A binder for this DUF192 domain-containing protein from a Verrucomicrobiota bacterium faces a mixed chemical problem. The site spreads tryptophans and other greasy side chains over strands, loops and a helix, with arginines scattered among them. The binder has to cover the nonpolar surface while finding room for those positive charges.

Target sequence: MISVFRKDGLPLVHNVEWGSGSWRRARGLIGAASLSTDHGLVLVPCRAIHTWFMRFSLDIIFFSHEGRVVRMAARVKPFRMVWGGWLAWGVMEMQSGWFPWAHLKEGDQLIFKSKEGKSC

Starting binder, a 92-residue minibinder with three helices: ELRINLSEAEKEEVREMIEEAEDLFDRRFDKYFKDGDISFEKIKEFLEEVFEEFKEIMKKYKDGDEEVEEVLEEIKEMFEEMLEFAKEFLGQ

Backbone model:
Amino acid sequence: MISVFRKDGLPLVHNVEWGSGSWRRARGLIGAASLSTDHGLVLVPCRAIHTWFMRFSLDIIFFSHEGRVVRMAARVKPFRMVWGGWLAWGVMEMQSGWFPWAHLKEGDQLIFKSKEGKSC
Amino acid sequence: ELRINLSEAEKEEVREMIEEAEDLFDRRFDKYFKDGDISFEKIKEFLEEVFEEFKEIMKKYKDGDEEVEEVLEEIKEMFEEMLEFAKEFLGQ
């Protein structure tokens, strides 16, 4: 499990699963009826995602290799495709409805911290 | 891999390309599936059509660029994944 912070230490999400670019990990969200608040999934490397067969809307944050936010997309409906752009390296996905978007903008630096081990 | 610093004009161009590609995807999805009828054959036709149009959009912005070809390959792999998901969910 990984926690995600803004550079100044503001906590954003506490229960984030880290995926290493495997399409099999993305399949776990496809069957789910919902995802808990304060939970997310990070996929790296990943510059584009699809929401096909998802059962809920997603809040999506693409970030660069350095961890800077390069694109934000809120309330992405199922059966869509979203591309993070040339600079995207990874993506964080959350169920829509709880993330504090007022506290994040493009260019902000994200910090990823493992609770008990190395980041993947 | 080194990241390229983009000028303000280049950032706007990339954003326009992304919006055009995503809007195309959404319009074609609505066209193919507006009645809610989904089949593997329709999904395959949809993705093939969309991928060809993506190639045209990207060539318009950066014709012949190696970075464009890398992005197209990544999108092709994602479309192949979408077909595999569709096969498992619909055609068991």

All structures and binding effects here are computed rather than measured, and they may be mistaken. At the outset, the binder's first and third helices make most of the contacts, while the second adds nonpolar contacts with target W52, M81 and W83. Each variant is built on the best design so far, the working design, and compared with it.

For the F85->L variant, the interface is predicted to bind better. On the binder's third helix, F85 lies against target R27, I30, H50 and F53. Leucine keeps only the nonpolar pair, I30 and F53, and elsewhere binder E70 gains a salt bridge to target R47. The ring is apparently dispensable, and a smaller side chain may let the helix settle more comfortably. L85 is carried forward.

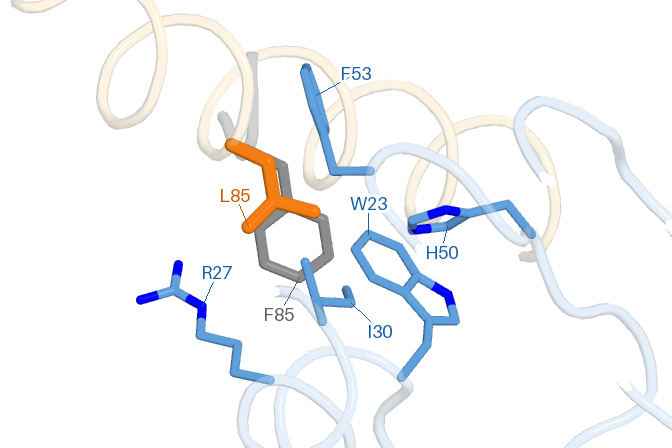
F85->L beside target R27, I30, H50 and F53, with the old side chain gray, the new one orange and target residues blue. These views use one predicted model apiece and draw its polar contacts as dashes; the text follows the consensus of the predictions, so the two can differ.

I18->S + V71->W + A86->E against the working design: a large predicted advantage to the working design. Binder I18 and V71 normally cover target W83, V71 also meets W86, and A86 just reaches target F53. The variant cannot be placed reliably, so there are no new contacts to read. Lost nonpolar surface, added bulk and a charge beside an aromatic ring are all plausible causes. None is kept.

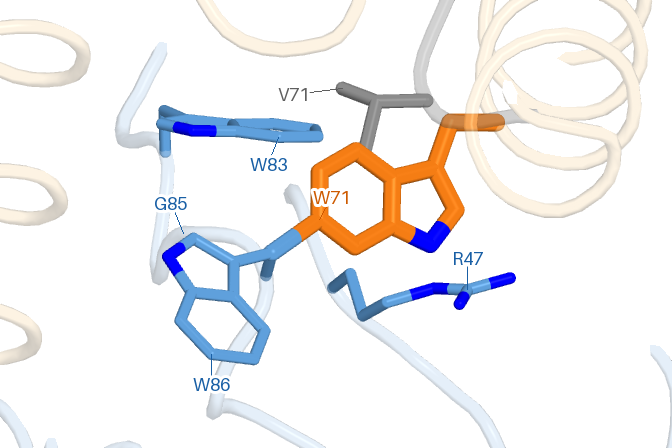
V71->W near target R47, W83, G85 and W86.

If the binder is given I18->W + M78->S, it is predicted to bind worse. Binder M78 sits in the middle of the third helix, against target A48, I49, H50 and M81. Serine would probably leave that patch uncovered, while tryptophan at 18 might crowd target W83. With no dependable model of this complex, both remain guesses, and the pair is dropped.

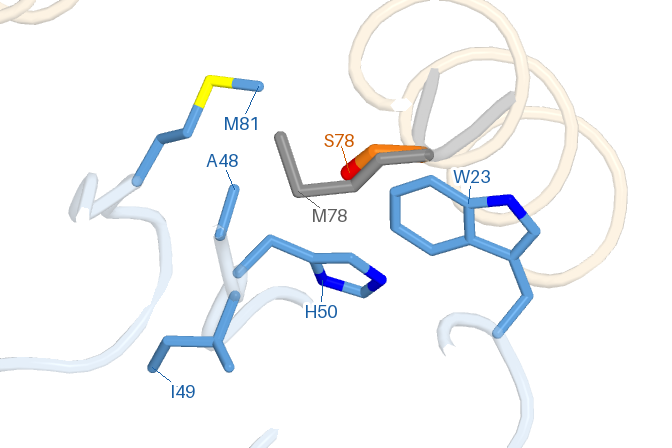
M78->S near target A48, I49, H50 and M81.

For the R15->A + L85->R variant, predicted binding is about the same. Position 15 makes no lasting target contact with either residue. Arginine at 85 meets target I30 and F53 just as leucine does, presumably through its aliphatic stem. The working design stays as it is.

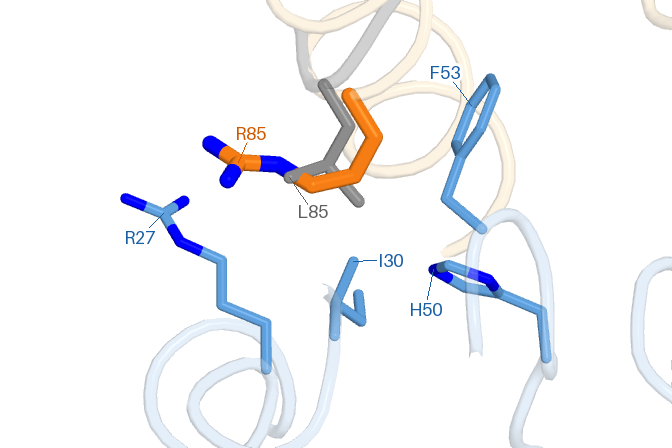
L85->R beside target R27, I30, H50 and F53.

L47->T + E81->V against the working design: the prediction favors the working design. Binder L47, on the second helix, rests against target W52, and binder E81 forms a salt bridge with target R24. The variant has no trustworthy placement. It may suffer from thinner cover over the tryptophan, from losing the acid, or both, and it is set aside.

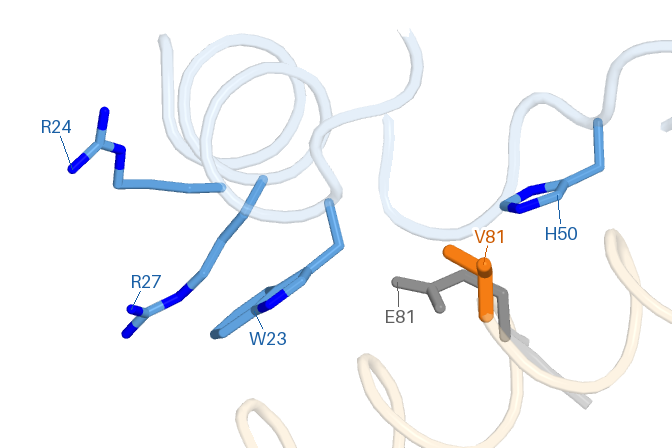
E81->V near target W23, R24, R27 and H50.

Given L2->K + M78->L + E81->D, the binder is expected to bind better. Position 2 has no regular target contact before or after. L78 retains the methionine's partners and adds target W23. The shorter D81 trades target R24 for a salt bridge to R27, a hydrogen bond to H50 and contact with W23. These neighbors on the third helix plausibly tighten the fit, though their shares cannot be separated. All three replacements are kept.

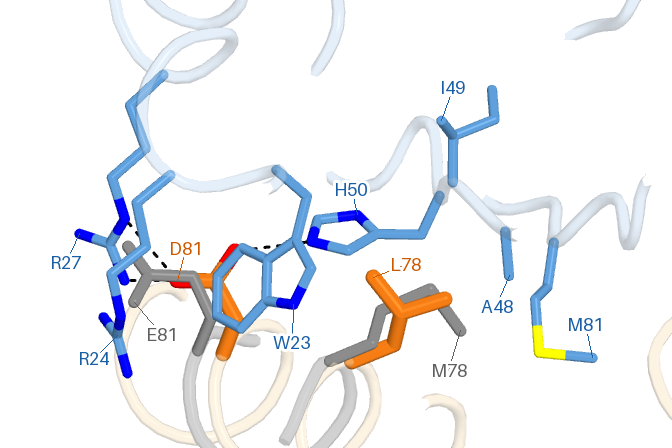
M78->L and E81->D among target W23, R24, R27, A48, I49, H50 and M81.

For the E70->L variant, the modelled interface binds much as before. Binder E70 gives up its salt bridge to target R47, which leucine only grazes, and binder E74 loses its hydrogen bond to that arginine's backbone. The bridge seems to contribute little, perhaps because water competes for it. E70 stays.

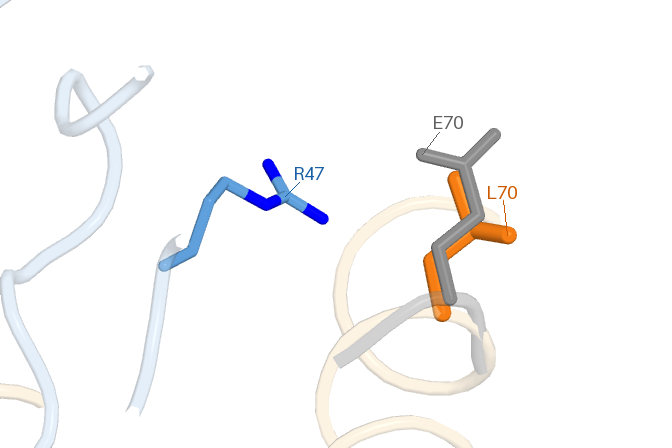
E70->L beside target R47.

R3->I + D81->V against the working design: the predicted advantage lies with the working design. Position 3 exchanges a salt bridge to target E66 for contact with target W86. Valine at 81 abandons target W23 and R27 and scarcely reaches H50. Binder F54 also leaves target M81, and binder E74 loses its backbone hydrogen bond to target R47. Both variants carrying V81 fall behind, which suggests that an acid matters here, although neither isolates it. The pair is discarded.

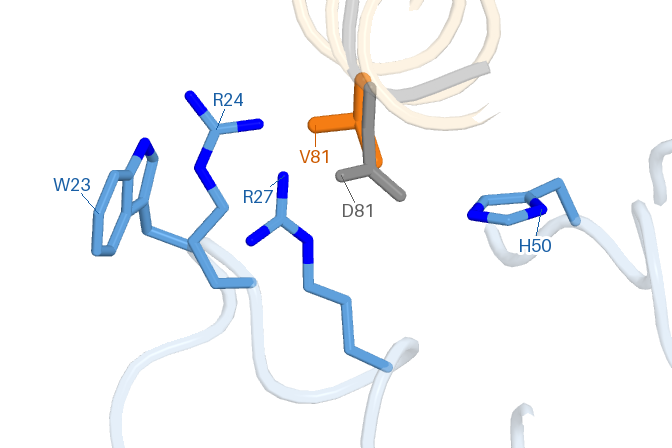
D81->V near target W23, R24, R27 and H50.

With V14->F + I18->V + F29->V, the binder is predicted to bind no differently. All three lie on the first helix. F14 adds target G85 to the valine's contacts with W83 and W86, and V18 still meets W83. V29, however, loses target W52 and only brushes F79 and R80. A gain and a loss may cancel, or neither may matter much. Nothing is adopted.

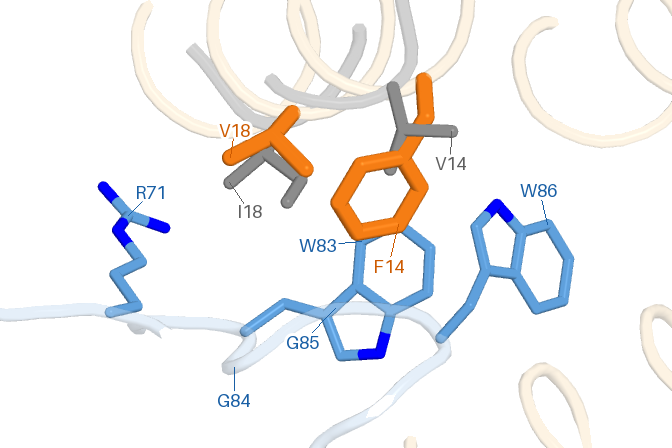
V14->F and I18->V near target R71, W83, G85 and W86.

For the V14->D + I18->V variant, binding is predicted to improve. D14 replaces nonpolar contact with target W83 and W86 by a hydrogen bond to the W86 backbone, and V18 now meets target R71 as well as W83. Binder A21 and D65 pick up target W83 and W86 respectively, and binder E67 bridges to target R47. Meanwhile, binder L47 and I75 lose target W52 and M81. Since V18 also appears in the preceding tie, the aspartate is the likelier contributor, perhaps by anchoring the target loop. Both are carried forward.

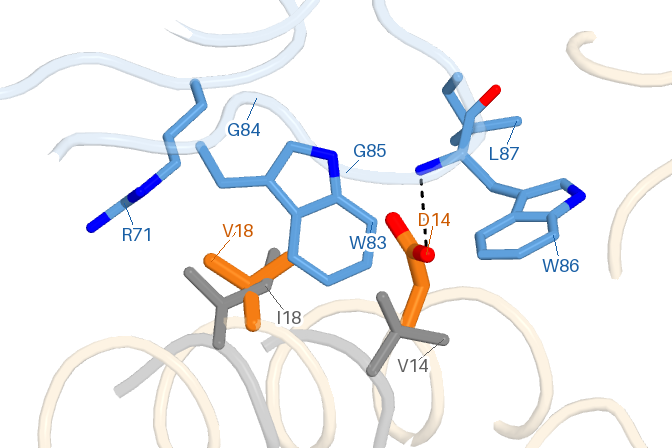
V14->D and I18->V beside target R71, W83, G85, W86 and L87.

F25->Y + V71->L + L78->V against the working design: a predicted tie. Y25 hydrogen-bonds to target W52 and the F79 backbone, L71 swaps target W83 for R47, and V78 no longer reaches target I49. Binder F33 and I75 gain tryptophan contacts while binder M17 and D65 lose theirs, and binder E22 loses a hydrogen bond to the target W83 backbone. The new polar bonds may be offset by poorer packing. The working design is unchanged.

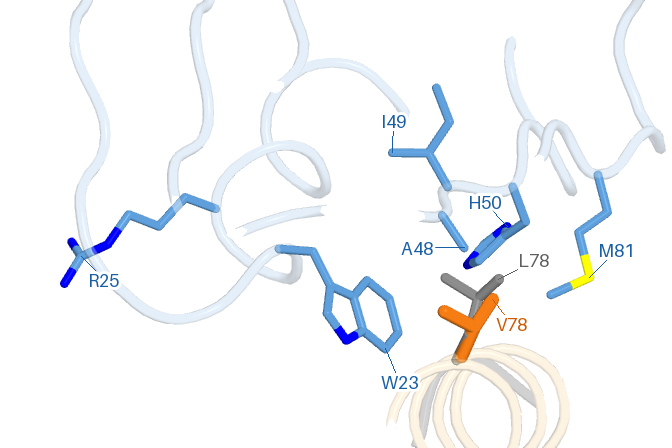
L78->V near target W23, A48, I49, H50 and M81.

If the binder is given E70->M, it is expected to bind about as well as before. Like leucine, methionine forfeits the salt bridge and makes only glancing contact with target R47. This supports the view that position 70 is permissive, and the glutamate remains.

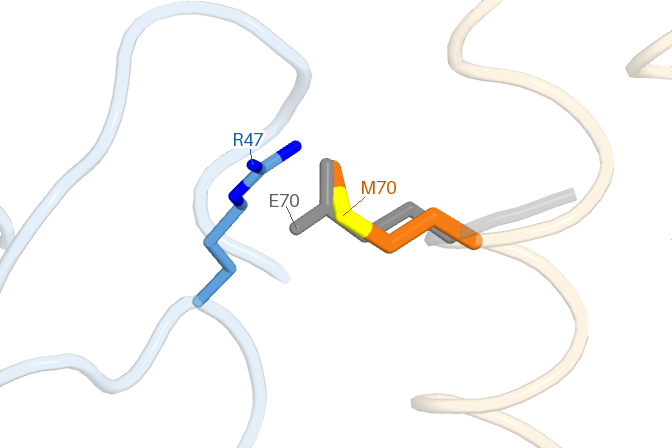
E70->M beside target R47.

For the M58->L + K62->R + F89->Y variant, predicted binding is essentially unchanged. On the second helix, L58 keeps target W83 but loses W86, and R62 lies against W86 as lysine does. At the end of the third helix, Y89 retains the phenylalanine's contacts with target I30 and F53. These conservative replacements are not adopted.

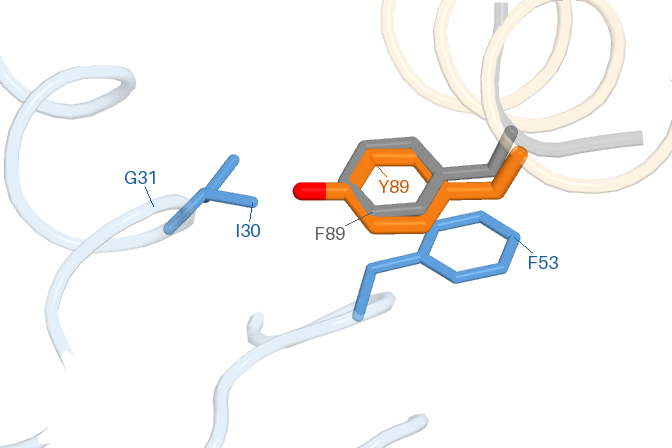
F89->Y beside target I30, G31 and F53.

I43->W + E67->L against the working design: the working design comes out ahead in the prediction. Position 43 meets target W52 with either side chain. L67 still touches target W86, but cannot make the glutamate's hydrogen bond to it or its salt bridge to target R47. Binder V71 gains contact with R47, and binder D81 a bridge to target R24, evidently without compensating. The lost polar bonds are a reasonable suspect, though crowding by binder W43 is possible too. Both are dropped.

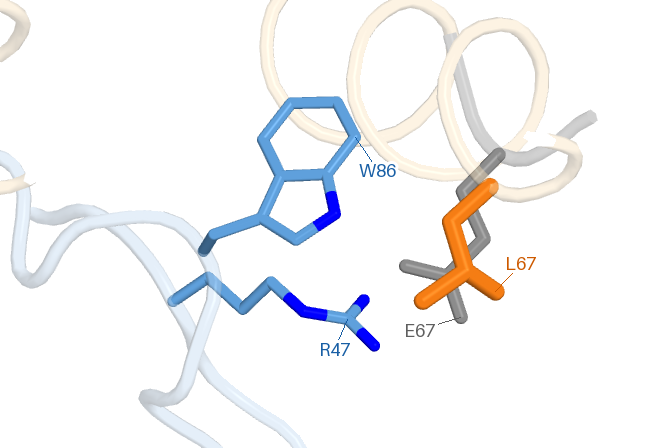
E67->L beside target R47 and W86.

Given M58->L + F89->Y, the binder is predicted to bind better. This time L58 holds both target W83 and W86, and Y89 again meets target I30 and F53. Binder D14 gains target L87, while binder D26 loses its salt bridge to target R80. The only difference from the earlier tie is that lysine stays at 62, so arginine there seems to cancel the benefit, possibly by keeping L58 from W86. The contacts do not show why the pair itself helps. Both are kept.

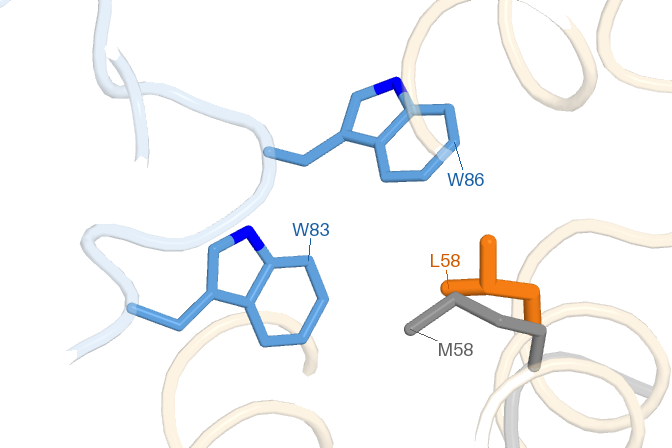
M58->L against target W83 and W86.

For the I4->V + E22->I + F25->Y variant, the computed interface binds better. Position 4 has no persistent target contact either way. I22 gives up a salt bridge to target R71 and lies instead against target M81 and V82, a nonpolar stretch of strand. Y25 keeps M81, adds target R80, and again hydrogen-bonds to target W52 and the F79 backbone. Those bonds also appear in a variant that only ties, so the gain may depend on the tyrosine's company. All three are retained.

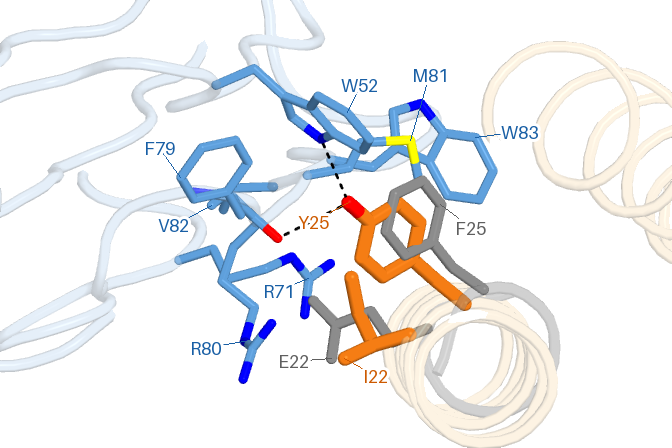
E22->I and F25->Y near target W52, R71, F79, R80, M81 and V82.

This last variant is the best of the run, with a confidently modelled interface and far better predicted binding than the starting design.

Final binder: EKRVNLSEAEKEEDREMVEEAIDLYDRRFDKYFKDGDISFEKIKEFLEEVFEEFKEILKKYKDGDEEVEEVLEEIKELFEDMLELAKEYLGQ

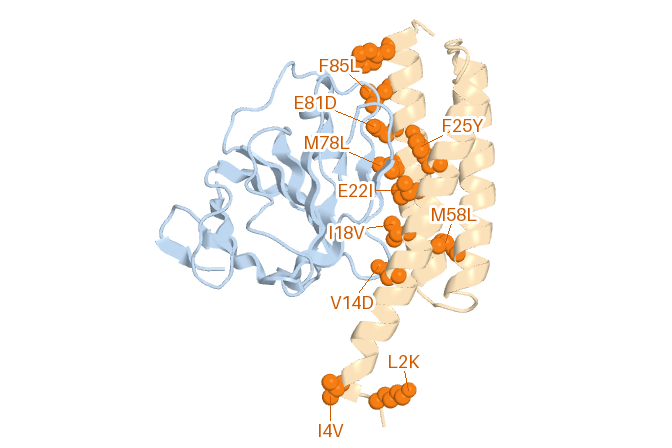
The final complex, with the target pale blue, the binder pale orange and side chains that differ from the start as orange spheres.

The predictions favor a binder that covers this target's aromatic residues with closely fitting nonpolar side chains. Binder M17, V18, L58, V68 and V71 gather around target W83 and W86, while binder F29, F33, I43 and F46 cover target W52. Leucine at 78 suits the patch around target I49 and H50, isoleucine at 22 suits target M81 and V82, and leucine at 85 with an aromatic at 89 suits the region around target F53.

The favored polar groups have specific partners. Binder D14 meets the target W86 backbone and R71, binder Y25 meets target W52 and the F79 backbone, and binder E67 meets target R47 and W86. Binder D81, supported by E84 and E88, faces target R24 and R27. Not every salt bridge earns its place, since the one from position 70 is expendable.

The predictions argue against arginine at 62. They also discourage stripping the acids from 67 or 81, introducing serine at 18 or 78, and forcing tryptophan into 18, 43 or 71, though these warnings all come from combined replacements and are less certain.